# A nanobody against the sheet face of an ACT domain

An arginine, set on a β-strand among histidines and an aspartate, marked the site studied on an ACT domain-containing protein from Rhodospirillales. The binder was a nanobody, and each mutant was made from the best design so far, the incumbent. Every structure and outcome here was computed, and none rests on a binding measurement.

Target sequence: MQTQDRGHAPHSSTLSPRPSGSPRRKRKALPTQCFSVQALADPGTLPRVIGVFAKRGLVPSRLHAHRAPADRKDLVVDIHLADTDTEQARLIAQELRRQFCVEAVLVAEQQDVPHDR

Starting nanobody: EVQLQASGGGLVQAGGSLRLSCAASRSISNIYSQGWYRQAPGKQRELVASILDTGVRFYPDSVKGRFAISRDNAENTVYLQMNSLKPEDTAVYYCNTYTGDGEDFWGQGTQVTVSS

Modelled complex:
């Protein structure tokens, strides 16, 4: 669920783009950051994990939770977060790891087709 | 009934490579994730690689850069390429397929032994 153009996509004016400038002005597609959170299978775990994103005003592009296949004591929560750079992902992973119910956080980056709009 | 067959294990010298295969007896619909786990004597089973239906791959730091998971959907087979093997990689390696319907299939395992 995306498609929303929150106050221009994103801050860009709808008017003609400026001519080629320095490489820094060229829009880069931001990747999707993917988190695999291994946590205690406790009723409070999902709200705490999801809360990390909610407090940052972030809505995952994909969310899936299941009991760990090897050990039913754990919960695996997979979260994808579109349009997120590596540094933001690192900060989110650090906050996730600070949750007492979280045992491990694996982070991977998914490269998407560049968005030039 | 789906059966997963893990193969490709064996004895290898440290620094060597092995490629594990996990073949499903038939096509599995609605796959969410596929993965490889390992269990050494006296230790808990641990994830060493997973690949999601989206193609996203996860590795713990202990194997990142050395192991690579891949799959061949036409062959109903998942692979684990293991490079730069160390004695601490010695374990039984199990493959797993987890579906969006909550089904959980496991292979019986293949022994990997890395000698120093």

Numbering runs sequentially along each chain and follows no antibody scheme. In the starting model that arginine, the target's Arg62, formed a salt bridge with Asp53 of the nanobody's CDR2. CDR1 and CDR2 lay against the target's strands, while CDR3 and the framework reached a loop carrying its Pro69 and Ala70.

## V56I

Predicted affinity after V56I stood far below that of the starting design. Val56, in CDR2, had rested against the target's Cys34 and Gln110, whereas the mutant could not be placed reliably. Isoleucine is only one carbon larger, so space there may have been tight.

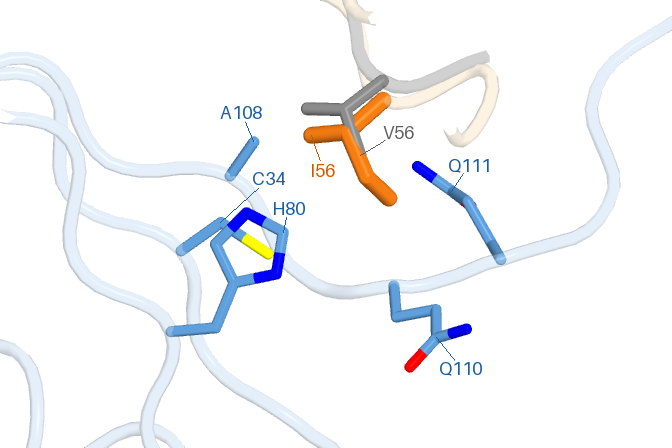
V56I near the target's Cys34 and Gln110, with the old side chain in gray, the new one in orange and target residues in blue. Only one of the repeated predictions is pictured each time, with dashes for its possible hydrogen bonds; some don't hold up in repeat predictions, and the text doesn't count them.

## Y98R

With Y98R, interaction with the target was predicted to be favoured, and this mutant became the incumbent. Tyrosine and arginine at this CDR3 position both lay against the target's His66. The change traded a ring for a flexible, charged chain, but the contacts did not explain the gain.

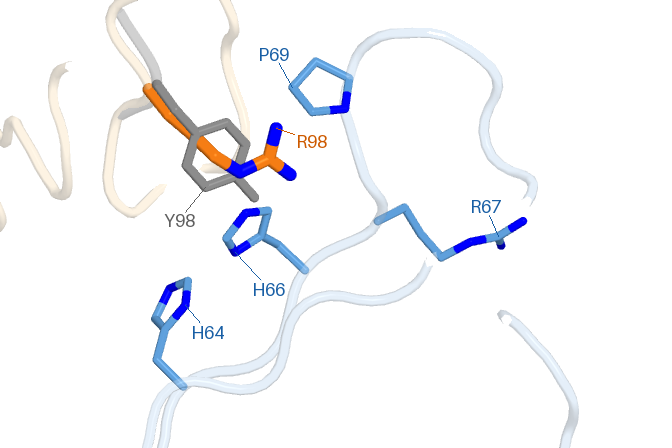
Y98R beside the target's His64, His66 and Arg67.

## F58L

Grafting F58L onto the incumbent greatly loosened its modelled grip. Phe58, in CDR2, had covered the target's Cys34 to Ser36 and Leu106 to Ala108, and with leucine no dependable binding arrangement emerged. A smaller, branched side chain probably could not span these strands as a flat ring did.

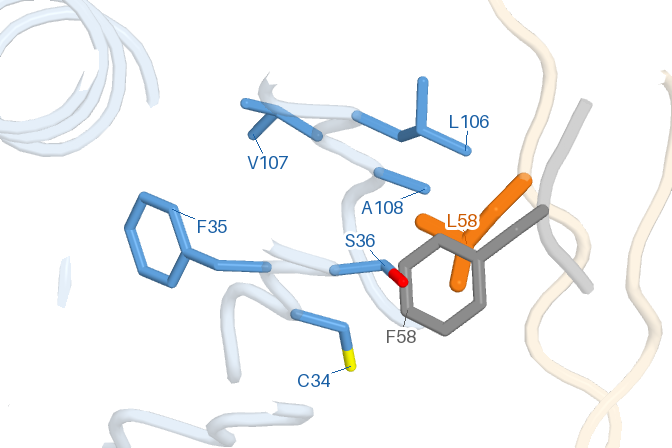
F58L over the target's Cys34 to Ser36 and Leu106 to Ala108.

## R57L

Computed affinity after R57L fell far below the incumbent's. Arg57 of CDR2 had only grazed the target's Ala108, yet leucine left the complex uncertain. So faint a contact did not account for the loss, which may have arisen within the loop itself.

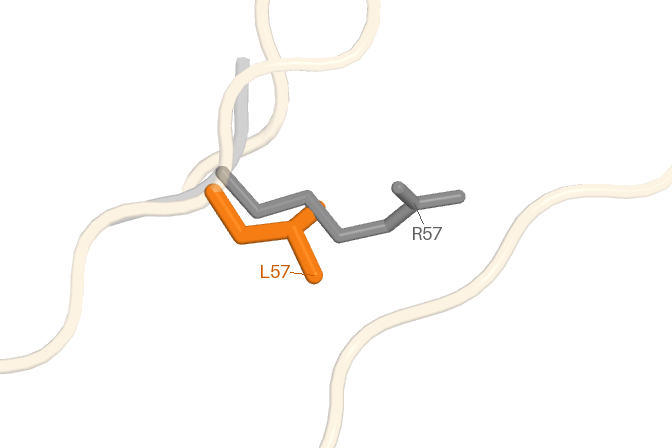
R57L, with no target residue near enough to be drawn.

## F58W

With F58W, binding was predicted to be strongly disfavoured. The broad contact of the binder's Phe58 with the strands gave way to an unsettled model. Tryptophan is also aromatic, but its double ring may have been too large for the patch.

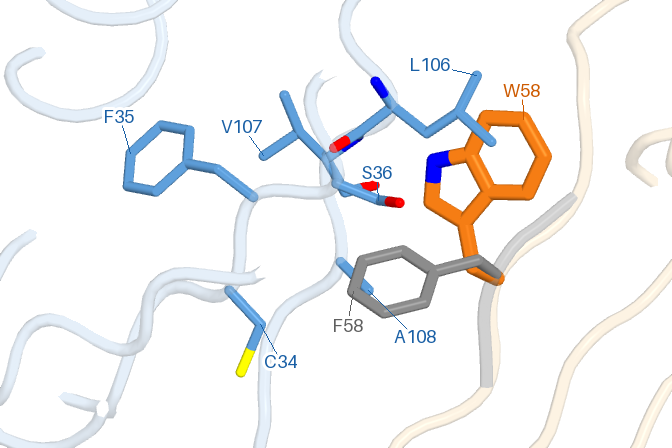
F58W laid onto the earlier design's pose, near the target's Cys34, Ser36 and Leu106.

## D53H

Introducing D53H sharply weakened the incumbent's predicted hold. The change removed the CDR2 carboxylate that had paired with the target's Arg62, and no trustworthy complex was found. Histidine, being mostly neutral, presumably could not replace that attraction.

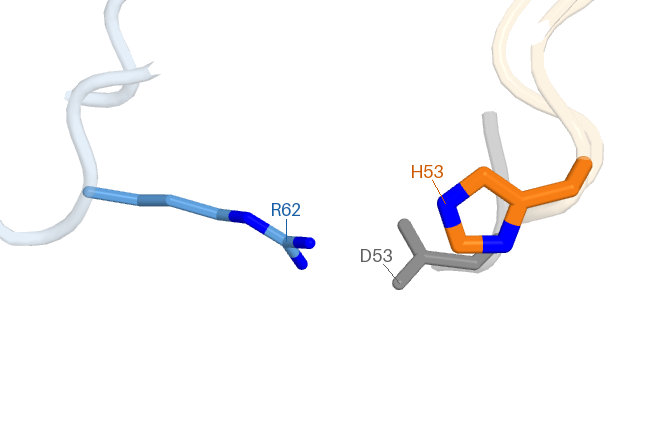
D53H beside the target's Arg62.

## D53G

Expected affinity after D53G lay far below that of the incumbent. The binder again lost its acidic partner for the target's Arg62, and its placement became doubtful. Glycine may also have slackened the loop, but the missing charge was the simplest explanation shared with histidine.

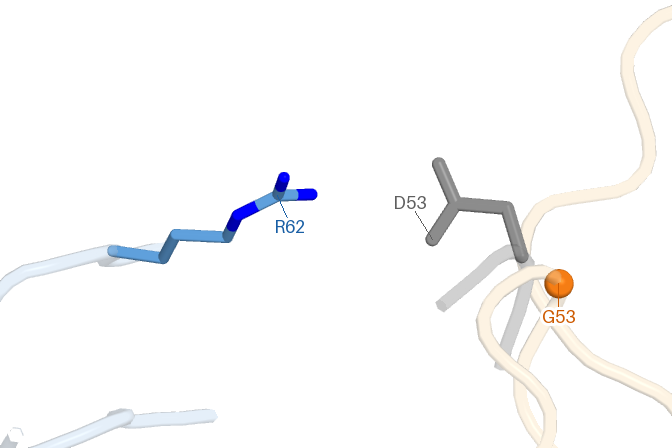
D53G beside the target's Arg62.

## F58Y

In the F58Y mutant, the modelled interaction was heavily disfavoured. The ring that had covered the target's strands was retained, yet the nanobody had no well-defined position. The added hydroxyl may have crowded the patch or been costly to bury.

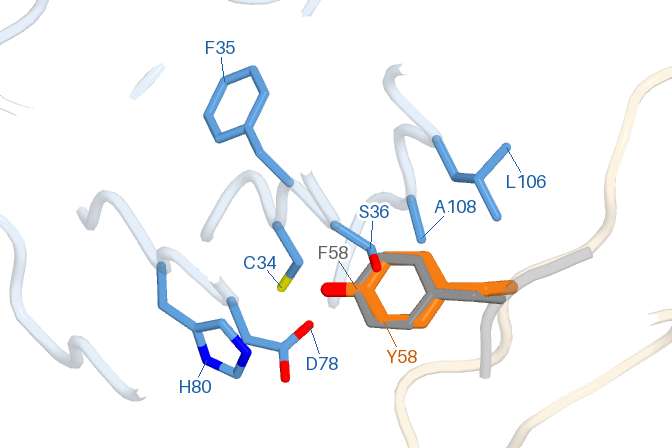
F58Y among the target's Cys34, Ser36, Asp78 and His80.

## Y32W

Placing Y32W in the incumbent greatly loosened its computed grip. Tyr32, in CDR1, had leaned on the target's Arg62 and His64 and hydrogen-bonded to its Asp78. Tryptophan yielded no reliable complex, perhaps because it is bulkier and lacks the hydroxyl.

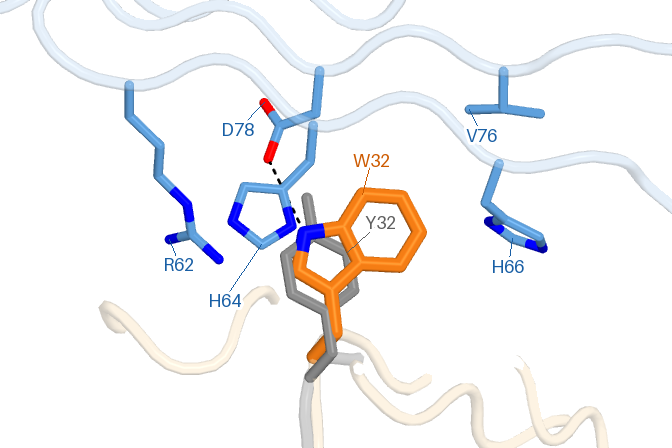
Y32W near the target's Arg62, His64 and Asp78.

## V56P

Predicted affinity after V56P stood below the incumbent's. Where the binder's valine had met the target's Cys34 and Gln110, no contacts could be assigned with confidence. Proline restricts the backbone and removes an amide hydrogen, either of which could have distorted CDR2.

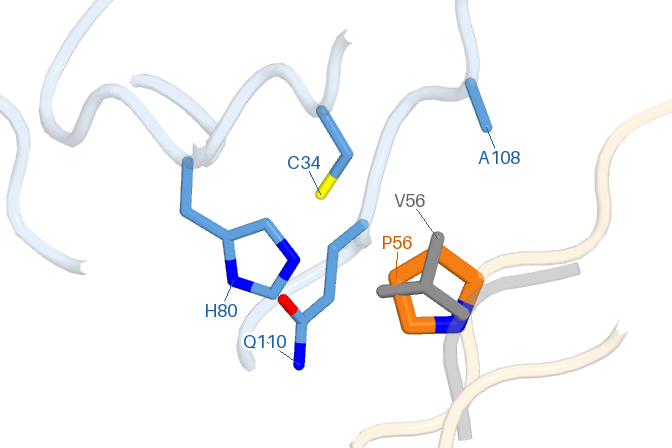
V56P near the target's Cys34, Ala108 and Gln110.

## F58M

With F58M, association was computed to be strongly disfavoured. Methionine kept the binder's position 58 hydrophobic but gave no convincing fit over the strands that phenylalanine had covered. Taken with leucine, tryptophan and tyrosine, this suggested that the patch selected for exact shape.

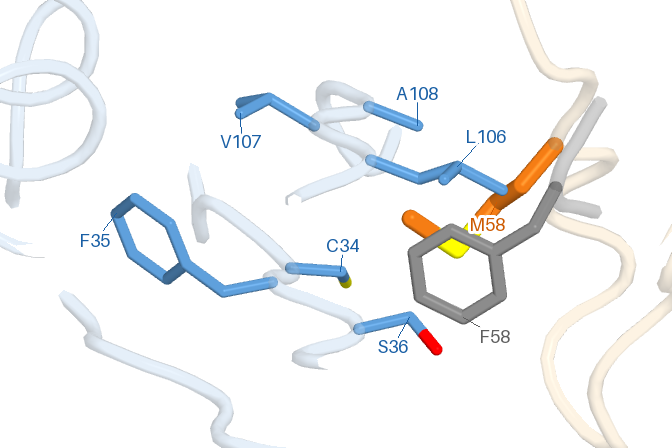
F58M over the target's Cys34, Phe35, Leu106 and Ala108.

## Y32I

Grafting Y32I onto the incumbent loosened its predicted grip. The binding geometry became uncertain, and isoleucine could offer neither a ring to the target's Arg62 and His64 nor a hydrogen bond to its Asp78. Both replacements hinted that tyrosine's combination of ring and hydroxyl mattered.

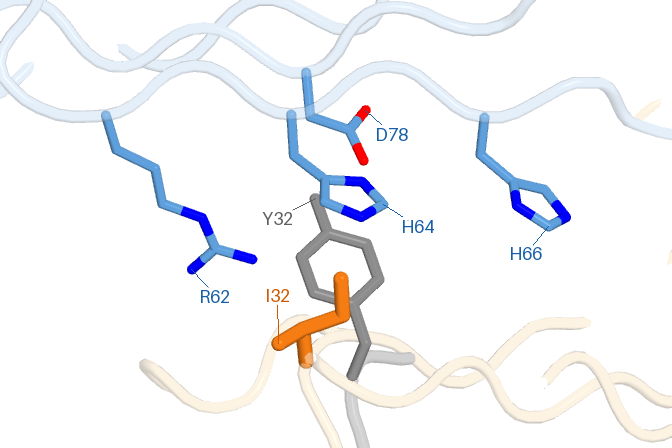
Y32I near the target's Arg62, His64 and Asp78.

## T54D

Modelled affinity after T54D rose far above the incumbent's, and the change was carried forward with Y98R. Thr54, in CDR2, had simply rested on the target's His80. Aspartate formed a salt bridge with the target's Arg62 and hydrogen bonds with its His80 and Gln110. A second carboxylate next to the binder's Asp53 probably suited this cluster of positive charge and hydrogen-bond donors.

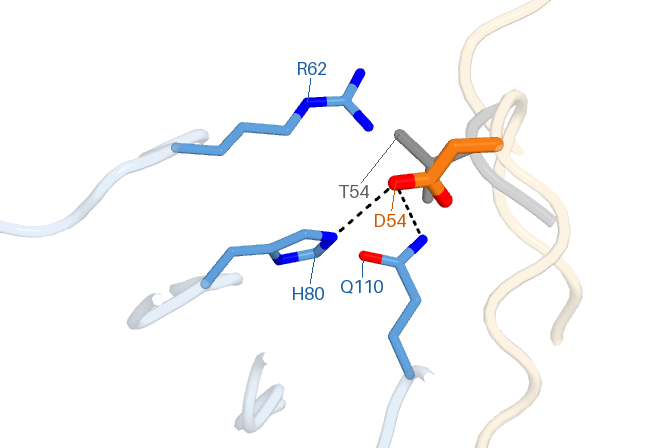
T54D among the target's Arg62, His80 and Gln110.

## F58W in the presence of T54D

When F58W was made in the new incumbent, interaction was again predicted to be strongly disfavoured. Phenylalanine had still covered the same strands, and tryptophan again left the complex ill defined. The new polar contacts apparently could not compensate for the larger ring.

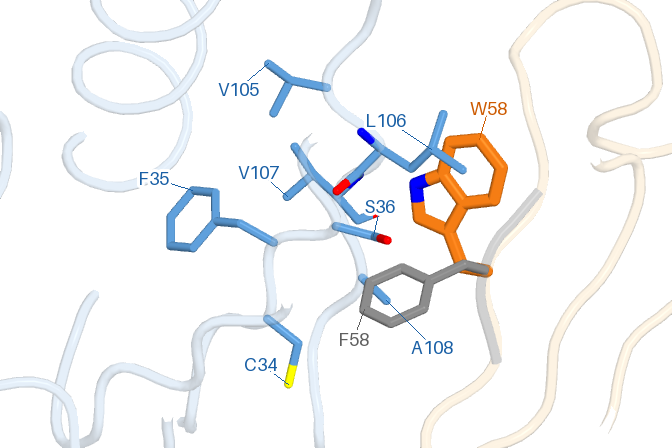
F58W superimposed on the earlier design's pose, near the target's Cys34 to Ser36 and Val105 to Ala108.

## R98F

Introducing R98F greatly weakened the modelled hold on the target. In this incumbent, Arg98 lay against the target's His66 and also hydrogen-bonded to the backbone of its Arg67. Phenylalanine kept only the His66 contact, so the lack of any polar group may have contributed to the loss.

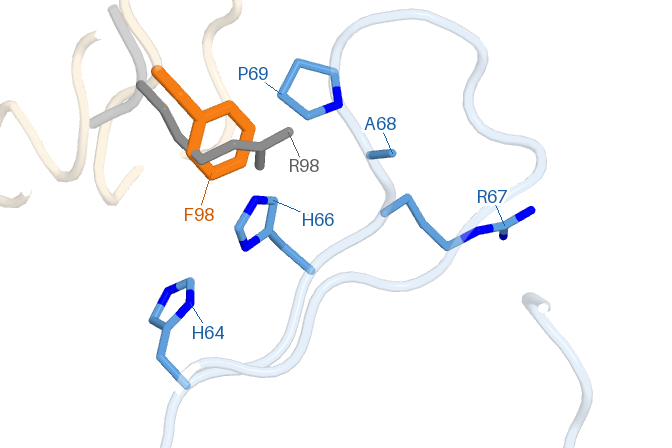
R98F beside the target's His66, Arg67 and Pro69.

## S50R

Predicted affinity after S50R stood above that of the incumbent, and the change joined T54D and Y98R. Ser50, in CDR2, had made no persistent contact. Arginine formed a hydrogen bond with the target's Ser36 and a salt bridge with its Asp78, probably because it could cross a gap that serine could not.

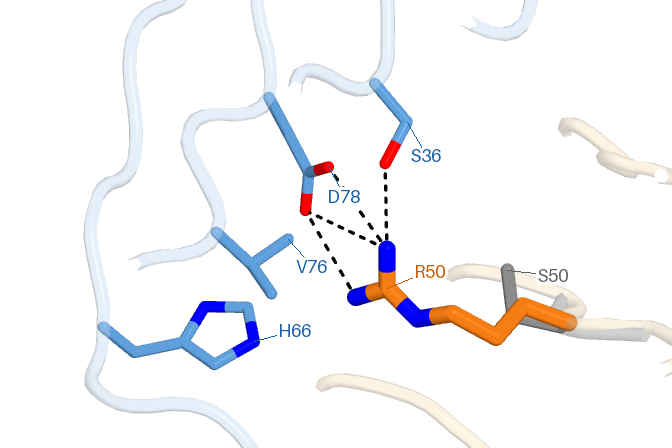
S50R near the target's Ser36 and Asp78.

## R98Y

With R98Y, which restored the starting residue, the computed interaction was essentially unaffected, and arginine was retained. Tyrosine kept the contact with the target's His66 but lost the bond to the Arg67 backbone. That bond therefore seemed dispensable, at least in this background. The contacts explained neither why tyrosine now matched arginine nor why phenylalanine had fared so differently.

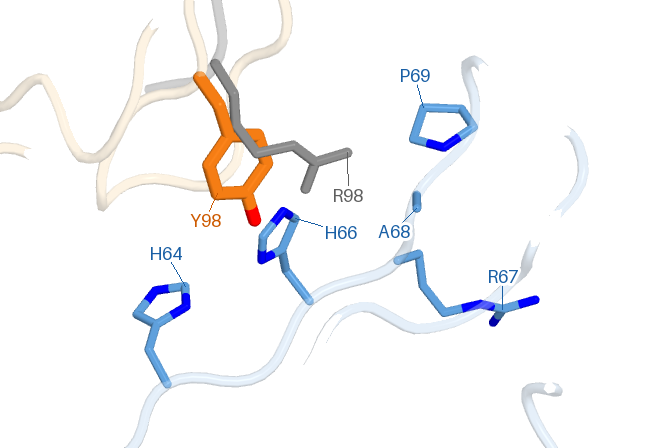
R98Y beside the target's His66, Arg67 and Pro69.

## D104F

Grafting D104F onto the incumbent loosened its expected grip. Asp104, in CDR3, had only brushed the target's Pro69, and phenylalanine found no lasting partner. The change may have exposed a hydrophobic ring to solvent, though the contacts offered little explanation.

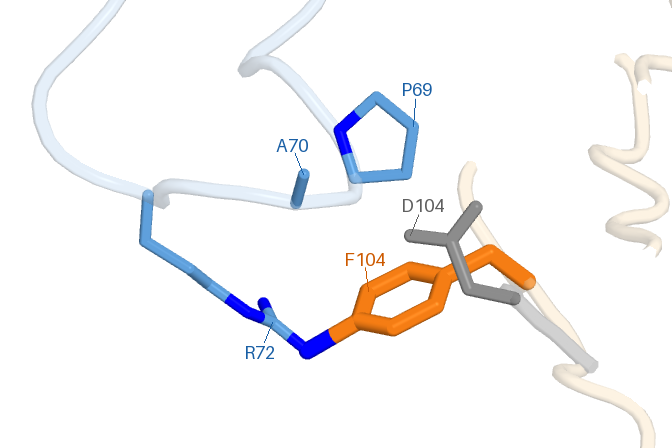
D104F near the target's Pro69, Ala70 and Arg72.

## S50R, T54D and Y98R together

The best design carried S50R, T54D and Y98R. It was predicted to bind far better than the starting nanobody, and its interface was modelled with confidence.

Final nanobody: EVQLQASGGGLVQAGGSLRLSCAASRSISNIYSQGWYRQAPGKQRELVARILDDGVRFYPDSVKGRFAISRDNAENTVYLQMNSLKPEDTAVYYCNTRTGDGEDFWGQGTQVTVSS

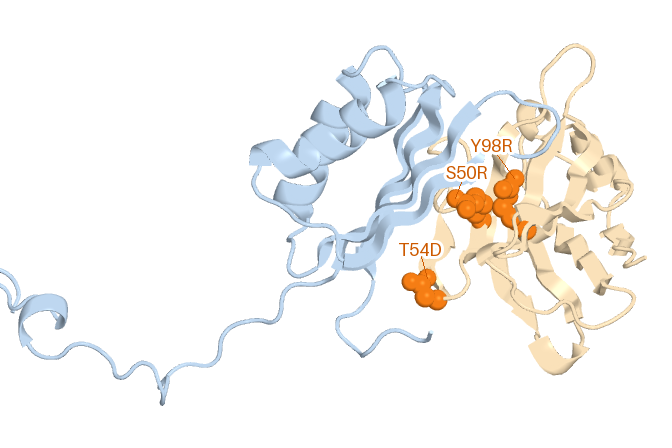
The final complex, with the target in pale blue, the binder in pale orange and the side chains from S50R, T54D and Y98R as orange spheres.

The predictions favoured a binder whose CDR2 matched the charges on the target's strands. Aspartates at binder positions 53 and 54 paired with the target's Arg62, the latter also bonding to His80 and Gln110. The target's Asp78 was served by a long, positive side chain at position 50 and by tyrosine at position 32.

Beside this polar network, the models preferred phenylalanine at binder position 58 and valine at 56, both against the patch around the target's Cys34. Opposite the target's His66, position 98 accepted arginine or, in the final background, tyrosine, each of which carries a polar group.

The predictions argued against reshaping the binder's Tyr32, Val56 or Phe58, and against removing the charge of Asp53. They also disfavoured the hydrophobic replacements tried at its Arg57, Arg98 and Asp104, even where the original residue had scarcely met the target.